The target was a bacterial DUF3047 domain-containing protein.

Target sequence: MRAGLHRRQALAWLGLAATGVSPPAGAQADGQPPLLSTAPPGDTLPAGWTHQRLPKVERANRYDMVDDAGRRVLRVRSAASASSLVCRVDVDPARTPLLQWQWKVARALAGSDVRSKGGDDYAARLYVFFDLPLERLSFGDRVALQAARALSGADIPAAALCYVWGQAQPAGHTAWNPYTDRVRMVVVDSGDAQATTWRSHTRDLRRDWAEAFGGTAPRLGGFGIGADTDNTGDTAETWFGDLRLVAAP

Starting nanobody (VHH), numbered sequentially rather than by an antibody scheme: QVQLVESGGGMVQPGGSLRLSCAASGFDIDILKLSWVRRAPGKGPEWVSTIDPEFGDTSYADSVKGRFTISRDNAKNTLYLQMNSLKPEDTALYYCTASLEDYSDYSDDKYQYWGQGTQVTVSS

The two are predicted to dock like this:
Amino acid sequence: MRAGLHRRQALAWLGLAATGVSPPAGAQADGQPPLLSTAPPGDTLPAGWTHQRLPKVERANRYDMVDDAGRRVLRVRSAASASSLVCRVDVDPARTPLLQWQWKVARALAGSDVRSKGGDDYAARLYVFFDLPLERLSFGDRVALQAARALSGADIPAAALCYVWGQAQPAGHTAWNPYTDRVRMVVVDSGDAQATTWRSHTRDLRRDWAEAFGGTAPRLGGFGIGADTDNTGDTAETWFGDLRLVAAP
Amino acid sequence: QVQLVESGGGMVQPGGSLRLSCAASGFDIDILKLSWVRRAPGKGPEWVSTIDPEFGDTSYADSVKGRFTISRDNAKNTLYLQMNSLKPEDTALYYCTASLEDYSDYSDDKYQYWGQGTQVTVSS
């Protein structure tokens, strides 16, 4: 019972519900997520990225492209709201295991806490969606996922890593998402000390997968970026640079 | 393979200048956290300067602040250290190092790389 309703809610919020959209041609050809930085300034979404609303969240974030210190970047404004920009990829992490990105936040969210449902809000977060075959799930998890997919009508991913800018936990902390054990939260920035400055991160997706889920990382299915303020009722202003997948040295 | 190759060392009189280079191969330099570290005779390693990936925030040891400048050229895949107002105390073997930003979170030193070093000697 603990996993049923809460898992369904968390899976809906994880929402890779951009299903039915073909993988972006550029991402398939390069093995890279589509660039954000090539989009013109304004409200038109970057090619290959789709705004994904959450079914049980009334307010969606605002997304626009802006210039910051001579670079074209995505801005996210969240106000008691949550949603994602998502893209599809089909990439073998054994070839390009390293995910690199940059983000900046105006501030951390005081109520952000990866262990609490009420604190499941982030100034910035980046989902990595894995295309995990159902055969690698336990029987119970497979049934729960299939039920969630049937109820939502969405192609919900079986597993994800979620990198966050948090508050209550320090960078390096990991935990299962308070709504589901199908999403591993990884705190990579925390608090206000580094706010208003660009932060660069490089994560080894094979190692982070193995630490969280064990075994070999499945193929990457997509990414989701955004901010969440719908649980705390707070506001966020956040900027993202391009995502890159890089071969191991 | 990642390789880091330093050059530009040599002998110089006090008050002189040198520019060290570190040519990187096997990896795009703009995704690495790059540092200069030096080892003076009879001493352990001393951190000199760091430049962060992509957006390039820089930091310096107090002993070199204002005299040394770290920079990189992404098109040439090369890190630099401009050393001005050199002192005898700057005499050392200078190493270029590279690491991935978050790799202190992992239990080993995978993706941490060192060059062979270039000698800087400051003497009358």
């Amino acid at each position: 019972m603990r996993a049923g309703l809460h898992r369904r809610q968390a899976l809906a919020w994880l929402g890779l519900a951009a299903t039915g959209v073909s993988p972006p041609a550029g991402a398939q050809a390069d093995g890279q997520p589509p660039l954000l930085s090539t989009a013109p300034p304004g409200d038109t979404l970057p090619a290959g990225w789709t705004h994904q609303r959450l079914p049980k969240v009334e307010r969606a974030n605002r997304y626009d492209m802006v210039d910051d210190a001579g670079r074209r970047v995505l801005r996210v404004r969240s106000a008691a709201s949550a949603s994602s920009l998502v893209c599809r990829v089909d990439v073998d992490p054994a070839r390009t295991p390293l995910l690199q990105w940059q983000w900046k936040v105006a501030r951390a969210l005081a109520g952000s806490d990866v262990r609490s449902k009420g604190g499941d809000d982030y100034a910035a977060r980046l989902y990595v969606f894995f295309d995990l075959p159902l055969e690698r799930l336990s029987f119970g998890d497979r049934v729960a996922l299939q039920a969630a997919r049937a109820l939502s009508g969405a192609d919900i991913p079986a597993a994800a890593l979620c990198y966050v800018w948090g508050q209550a936990q320090p960078a390096g902390h990991t935990a299962w998402n308070p709504y589901t054990d199908r999403v591993r939260m990884v705190v990579v920035d925390s608090g206000d000390a580094q706010a208003t400055t660009w932060r660069s991160h490089t994560r080894d997706l094979r190692r982070d997968w193995a630490e969280a889920f064990g075994g070999t990382a499945p193929r990457l299915g997509g990414f989701g970026i955004g901010a969440d303020t719908d649980n705390t009722g707070d506001t966020a202003e956040t900027w993202f640079g391009d995502l890159r997948l890089v071969a191991a040295p | 393979q990642v390789q880091l190759v330093e050059s530009g060392g040599g002998m110089v009189q006090p008050g002189g200048s040198l520019r060290l280079s570190c040519a990187a191969s096997g990896f795009d330099i703009d995704i690495l956290k790059l540092s200069w570290v030096r080892r003076a005779p009879g001493k352990g390693p001393e951190w000199v300067s760091t430049i962060d990936p992509e957006f390039g925030d820089t930091s310096y040891a107090d002993s070199v602040k204002g005299r040394f400048t770290i920079s990189r050229d992404n098109a040439k895949n090369t890190l630099y250290l401009q050393m001005n107002s050199l002192k005898p105390e700057d005499t050392a073997l200078y190493y270029c190092t590279a690491s991935l930003e978050d790799y202190s979170d992992y239990s080993d030193d995978k993706y941490q790389y060192w060059g062979q070093g270039t000698q800087v000697t400051v003497s009358s």

All structures were computer models, and every effect on binding was predicted from them rather than measured.

## Design 1: Y113->W

The swap Y113->W, in the binder's CDR3, gave a large predicted gain over the starting nanobody. Both the old tyrosine and the new tryptophan only grazed target P249. Elsewhere, binder D102 stopped resting against target R203, and binder Y103 left target D204. These contacts did not explain the gain. The design became the template, the best sequence so far and the basis for further swaps.

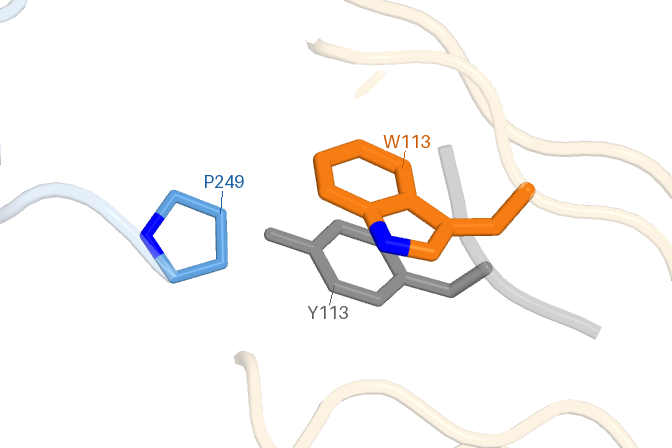
Binder Y113->W beside target P249, with the old side chain in gray, the new one in orange and the target in blue. Throughout, dashed lines are the polar contacts of just the one model drawn; the text counts only contacts that most of the models share.

## Design 2: E54->Q

In CDR2, E54->Q produced a predicted gain. The glutamate had lain against target Q102 and R244, forming a salt bridge with the arginine. Glutamine gave up the salt bridge but kept both neighbors, and it also reached and hydrogen-bonded to target Q100. An amide can donate as well as accept hydrogen bonds, which may suit this glutamine-lined patch better than a carboxylate does. Binder F55 also gained contact with target V73 and G241, and binder E101 with target L98, while binder Y111 lost its hydrogen bond to target D204. Q54 joined W113 in the template.

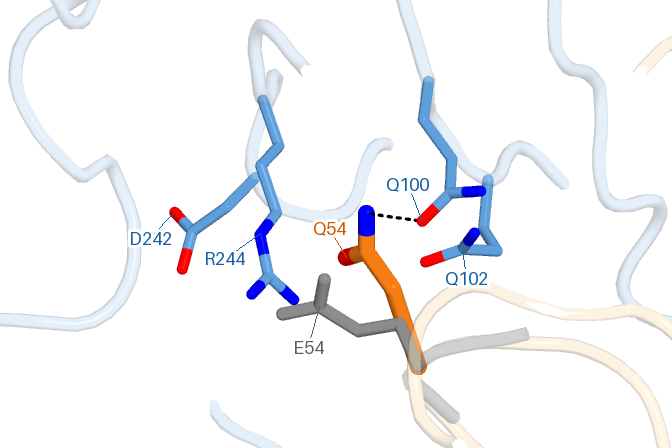
Binder E54->Q among target Q100, Q102, D242 and R244.

## Design 3: F55->H

A predicted loss followed the CDR2 swap F55->H. Phenylalanine had nestled among target R71, V73, Q102, W198 and G241, with its backbone hydrogen-bonded to R71. Histidine still leaned on R71 but lost that bond and the rest of the patch. Its smaller, more polar ring was probably a poorer cover for this partly hydrophobic surface. A new salt bridge between binder D108 and target R207 did not make up the difference, and the template kept F55.

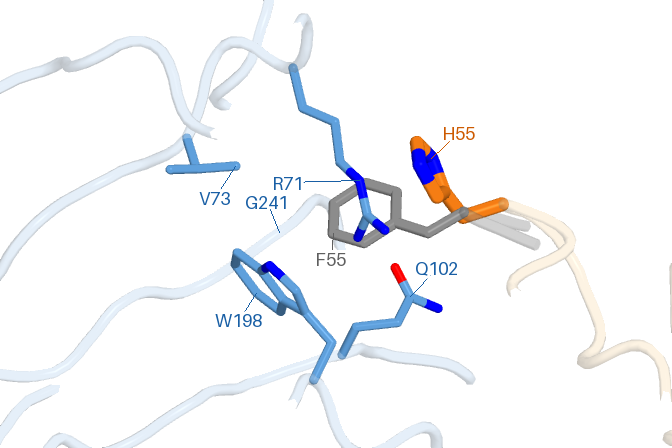
Binder F55->H with target R71, V73, Q102, W198 and G241.

## Design 4: D57->E

Lengthening an acidic CDR2 side chain with D57->E left predicted binding about the same. Either acid formed a salt bridge with target R71, and glutamate additionally touched target W198. The preserved charge pairing was consistent with the neutral result, and the extra reach brought no evident benefit. The swap was not carried forward.

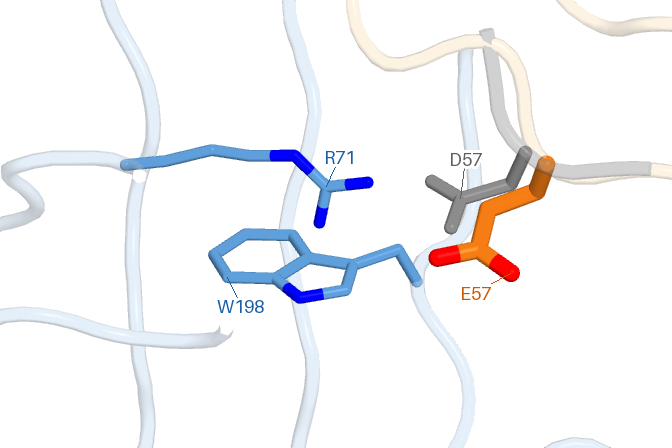
Binder D57->E near target R71 and W198.

## Design 5: P53->Q and L100->P

Together, P53->Q in CDR2 and L100->P in CDR3 caused a large predicted loss. In the template, binder P53 sat against target Q100 and S200, while binder L100 met target L98 and P249 and made a backbone hydrogen bond to target T202. The variant could not be placed reliably on the target, so its contacts were unknown. Removing one proline and introducing another could have reshaped both loops, but neither swap could be blamed individually. Both were discarded.

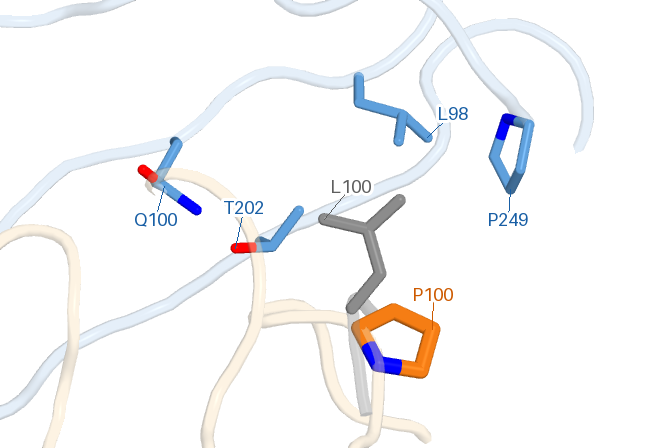
Binder L100->P, with the variant overlaid on the template's pose, near target L98, Q100, T202 and P249.

## Design 6: Q54->F and Y106->D

Combining Q54->F in CDR2 with Y106->D in CDR3 led to a large predicted loss. Phenylalanine stayed against target Q100, Q102 and R244 but could not reproduce the glutamine's hydrogen bond to Q100. Binder Y106 had rested on target R207 and E211, whereas aspartate found no lasting partner. Either a nonpolar ring among polar groups or the missing tyrosine might have been costly, and this design alone could not separate them. The template was unchanged.

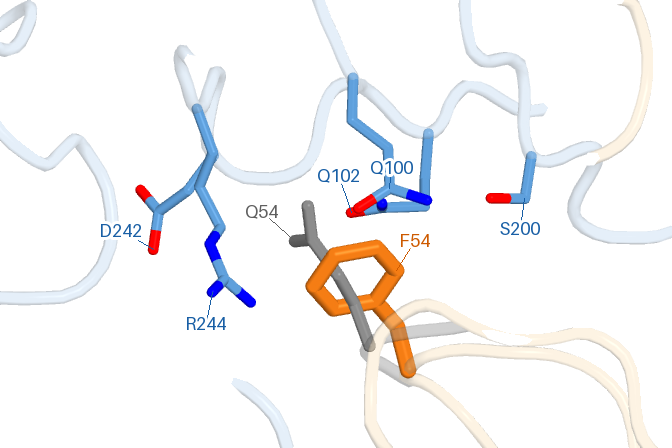
Binder Q54->F among target Q100, Q102, S200, D242 and R244.

## Design 7: L100->H

The single CDR3 swap L100->H resulted in a large predicted loss. Leucine had offered an aliphatic surface to target L98 and P249, alongside its backbone bond to target T202. A polar imidazole may fit poorly beside those nonpolar side chains, although the variant yielded no dependable binding geometry in which to check this. The template retained L100.

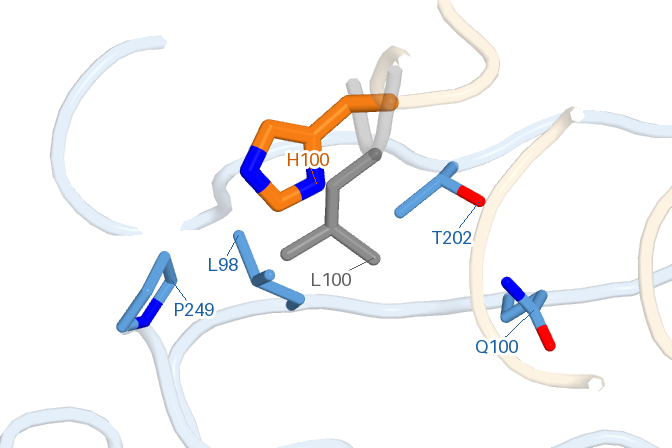
Binder L100->H, with the variant superimposed on the template's pose, beside target L98, Q100, T202 and P249.

## Design 8: D102->L

With D102->L in CDR3, the outcome was a predicted loss. Aspartate had run along the target strand from H201 to R203, hydrogen-bonding to H201 and to the backbone of T202. Leucine merely rested against T202, without these bonds. Binder Y103 picked up a hydrogen bond to the backbone of target D204, but this apparently could not replace the aspartate's polar hold on the strand. D102 stayed in the template.

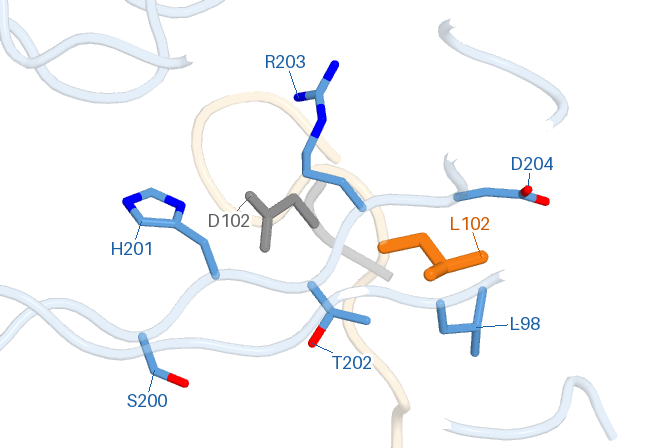
Binder D102->L alongside target L98 and S200 through D204.

## Design 9: F55->S

The CDR2 swap F55->S brought a large predicted loss. Where phenylalanine had covered the patch around target R71, V73 and W198, serine only brushed target Q102 and S200. The nanobody also shifted on the target, and binder P53 came away from target Q100 and S200. Serine fared worse than histidine, suggesting that bulk at this position helped seat the loop. The swap was dropped.

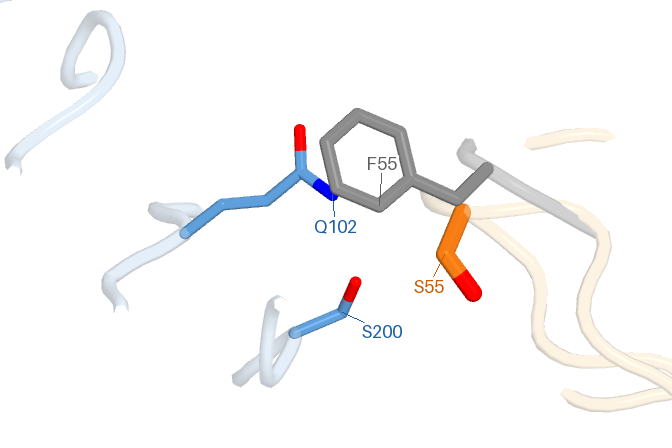
Binder F55->S near target Q102 and S200, with the previous binder overlaid on the new pose.

## Design 10: D57->T and Y106->D

Pairing D57->T in CDR2 with Y106->D in CDR3 made no appreciable predicted difference. Threonine exchanged the salt bridge to target R71 for a hydrogen bond to the backbone of target W198. Binder D106 again made no persistent contact in place of the tyrosine's with target R207 and E211. Unless the swaps offset each other, both positions were tolerant. That pointed to Q54->F as the likelier source of the loss in design 6, though it was never tested alone. Neither swap entered the template.

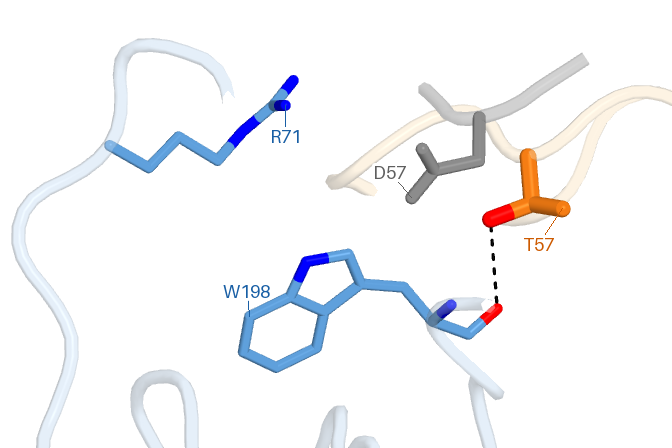
Binder D57->T beside target R71 and W198.

## Design 11: F55->W and E101->G

F55->W in CDR2, made together with E101->G in CDR3, yielded a predicted gain. Tryptophan covered the same target residues as phenylalanine (R71, V73, Q102, W198 and G241) and formed a hydrogen bond to Q102. Binder E101 had touched target L98 and paired with target R207, but it had also lain close to the like charge of target D204. Glycine removed the favorable and unfavorable contacts alike. Elsewhere, binder D102 gained a salt bridge to target R203, and binder V2 and L32 reached target P249.

The larger ring, relief of charge repulsion, or both could have been responsible, since neither swap was isolated. Both were carried into the template.

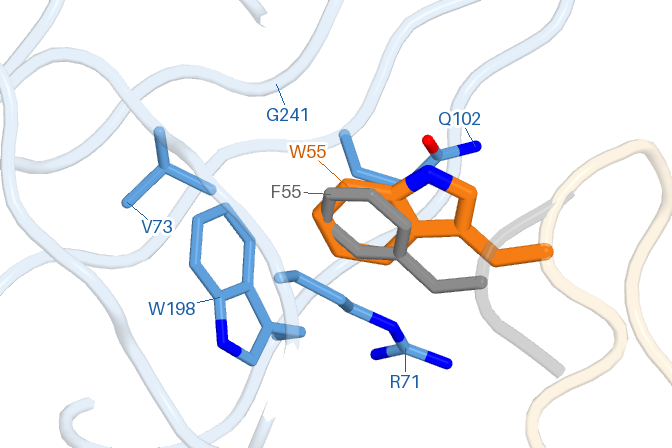
Binder F55->W among target R71, V73, Q102, W198 and G241.

## Design 12: D52->N

After the CDR2 swap D52->N, predicted binding was essentially unchanged. Aspartate and the similarly shaped asparagine both lay against target S200, so that contact did not appear to need a negative charge. The template kept D52.

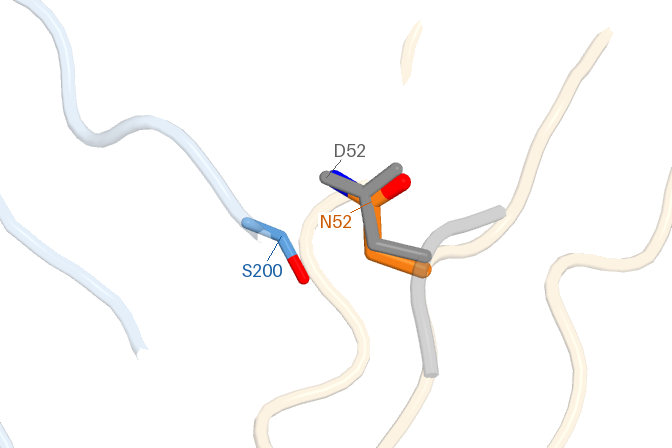
Binder D52->N next to target S200.

## Design 13: G26->A and D102->P

A large predicted loss came from combining G26->A in CDR1 with D102->P in CDR3. Glycine had only skimmed target P249, and alanine had no stable contact. Proline gave up the aspartate's hydrogen bonds to target H201 and T202 and its salt bridge to target R203, while neighboring binder Y103 detached from target D204. These changes and the earlier D102->L result made the proline the more plausible cause, although an effect of G26->A could not be excluded. Neither swap was kept.

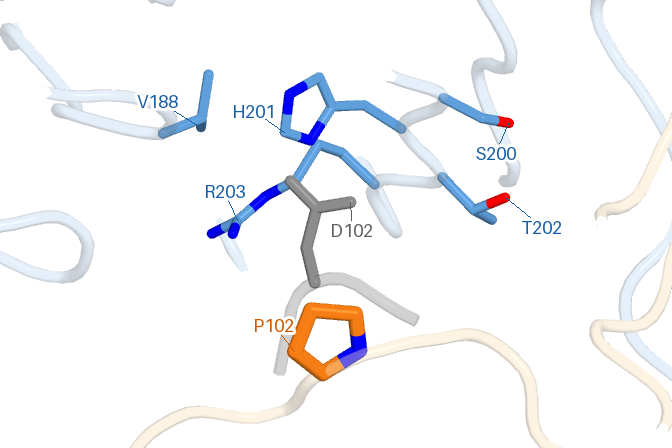
Binder D102->P with target V188 and S200 through R203.

## Design 14: L100->F

Introducing an aromatic ring into CDR3 with L100->F gave a predicted loss. Phenylalanine preserved the leucine's contact with target L98 and added one with target T202. However, binder D102 no longer rested against T202, and binder Y106 took over from Y103 in contacting target D204. The bulkier side chain may have pushed the rest of the loop into a less favorable arrangement. L100 remained in the template.

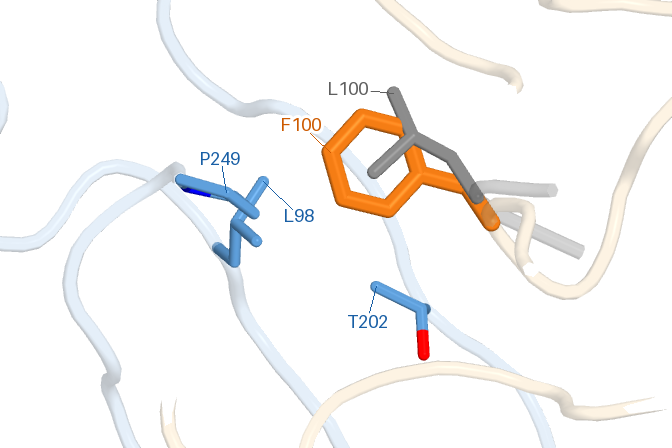
Binder L100->F near target L98, T202 and P249.

## Design 15: W55->T

In CDR2, W55->T produced a large predicted loss. Threonine still touched target R71 and Q102, but it lacked the tryptophan's hydrogen bond to Q102 and fell short of target V73, W198 and G241. The salt bridge from binder D57 to target R71 also disappeared. As with serine, a small polar side chain seemed unable to cover this patch, and the template kept W55.

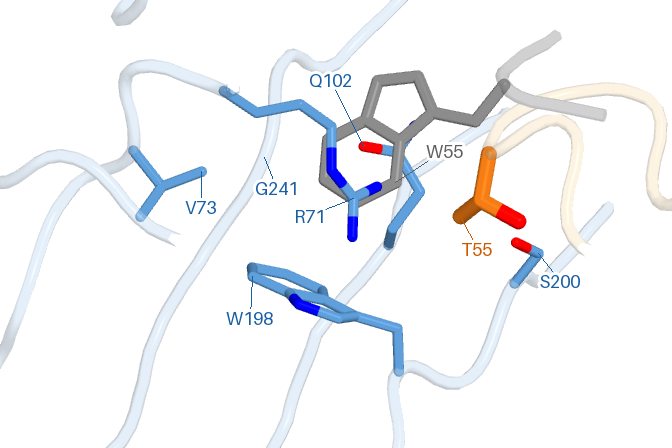
Binder W55->T with target R71, V73, Q102, W198, S200 and G241.

## Overall ranking and target preferences

Design 11 ranked highest, carrying E54->Q, F55->W, E101->G and Y113->W. It showed a large predicted gain over the starting nanobody, and its interface was modelled with confidence.

Final sequence: QVQLVESGGGMVQPGGSLRLSCAASGFDIDILKLSWVRRAPGKGPEWVSTIDPQWGDTSYADSVKGRFTISRDNAKNTLYLQMNSLKPEDTALYYCTASLGDYSDYSDDKYQWWGQGTQVTVSS

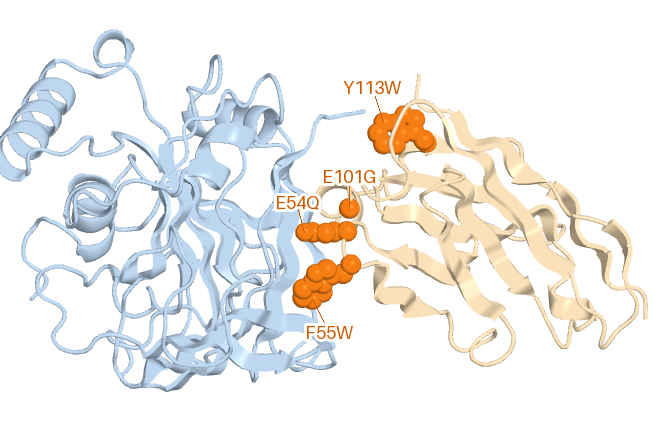
The whole final complex, with the target in pale blue, the binder in pale orange and the side chains that differ from the start as orange spheres.

In CDR2, the predictions favored a large aromatic side chain at binder position 55, spanning target R71, V73, Q102, W198 and G241. At binder position 54, beside target Q100 and Q102, they preferred a neutral, hydrogen-bonding amide to an acid. In CDR3, they favored leucine at position 100 against target L98, and aspartate at position 102 bonding along target H201 to R203. Tryptophan was strongly preferred to tyrosine at binder position 113, for reasons the contacts did not reveal, while glycine at 101 was supported only in combination with W55. Binder positions 52 and 57, and possibly 106, tolerated the swaps tried.

The binder changes to avoid, according to these predictions, were smaller polar residues at 55, histidine or phenylalanine at 100, and loss of the hydrogen-bonding acid at 102. Proline at 100 or 102 and phenylalanine at 54 also looked unfavorable, though that evidence came only from paired swaps.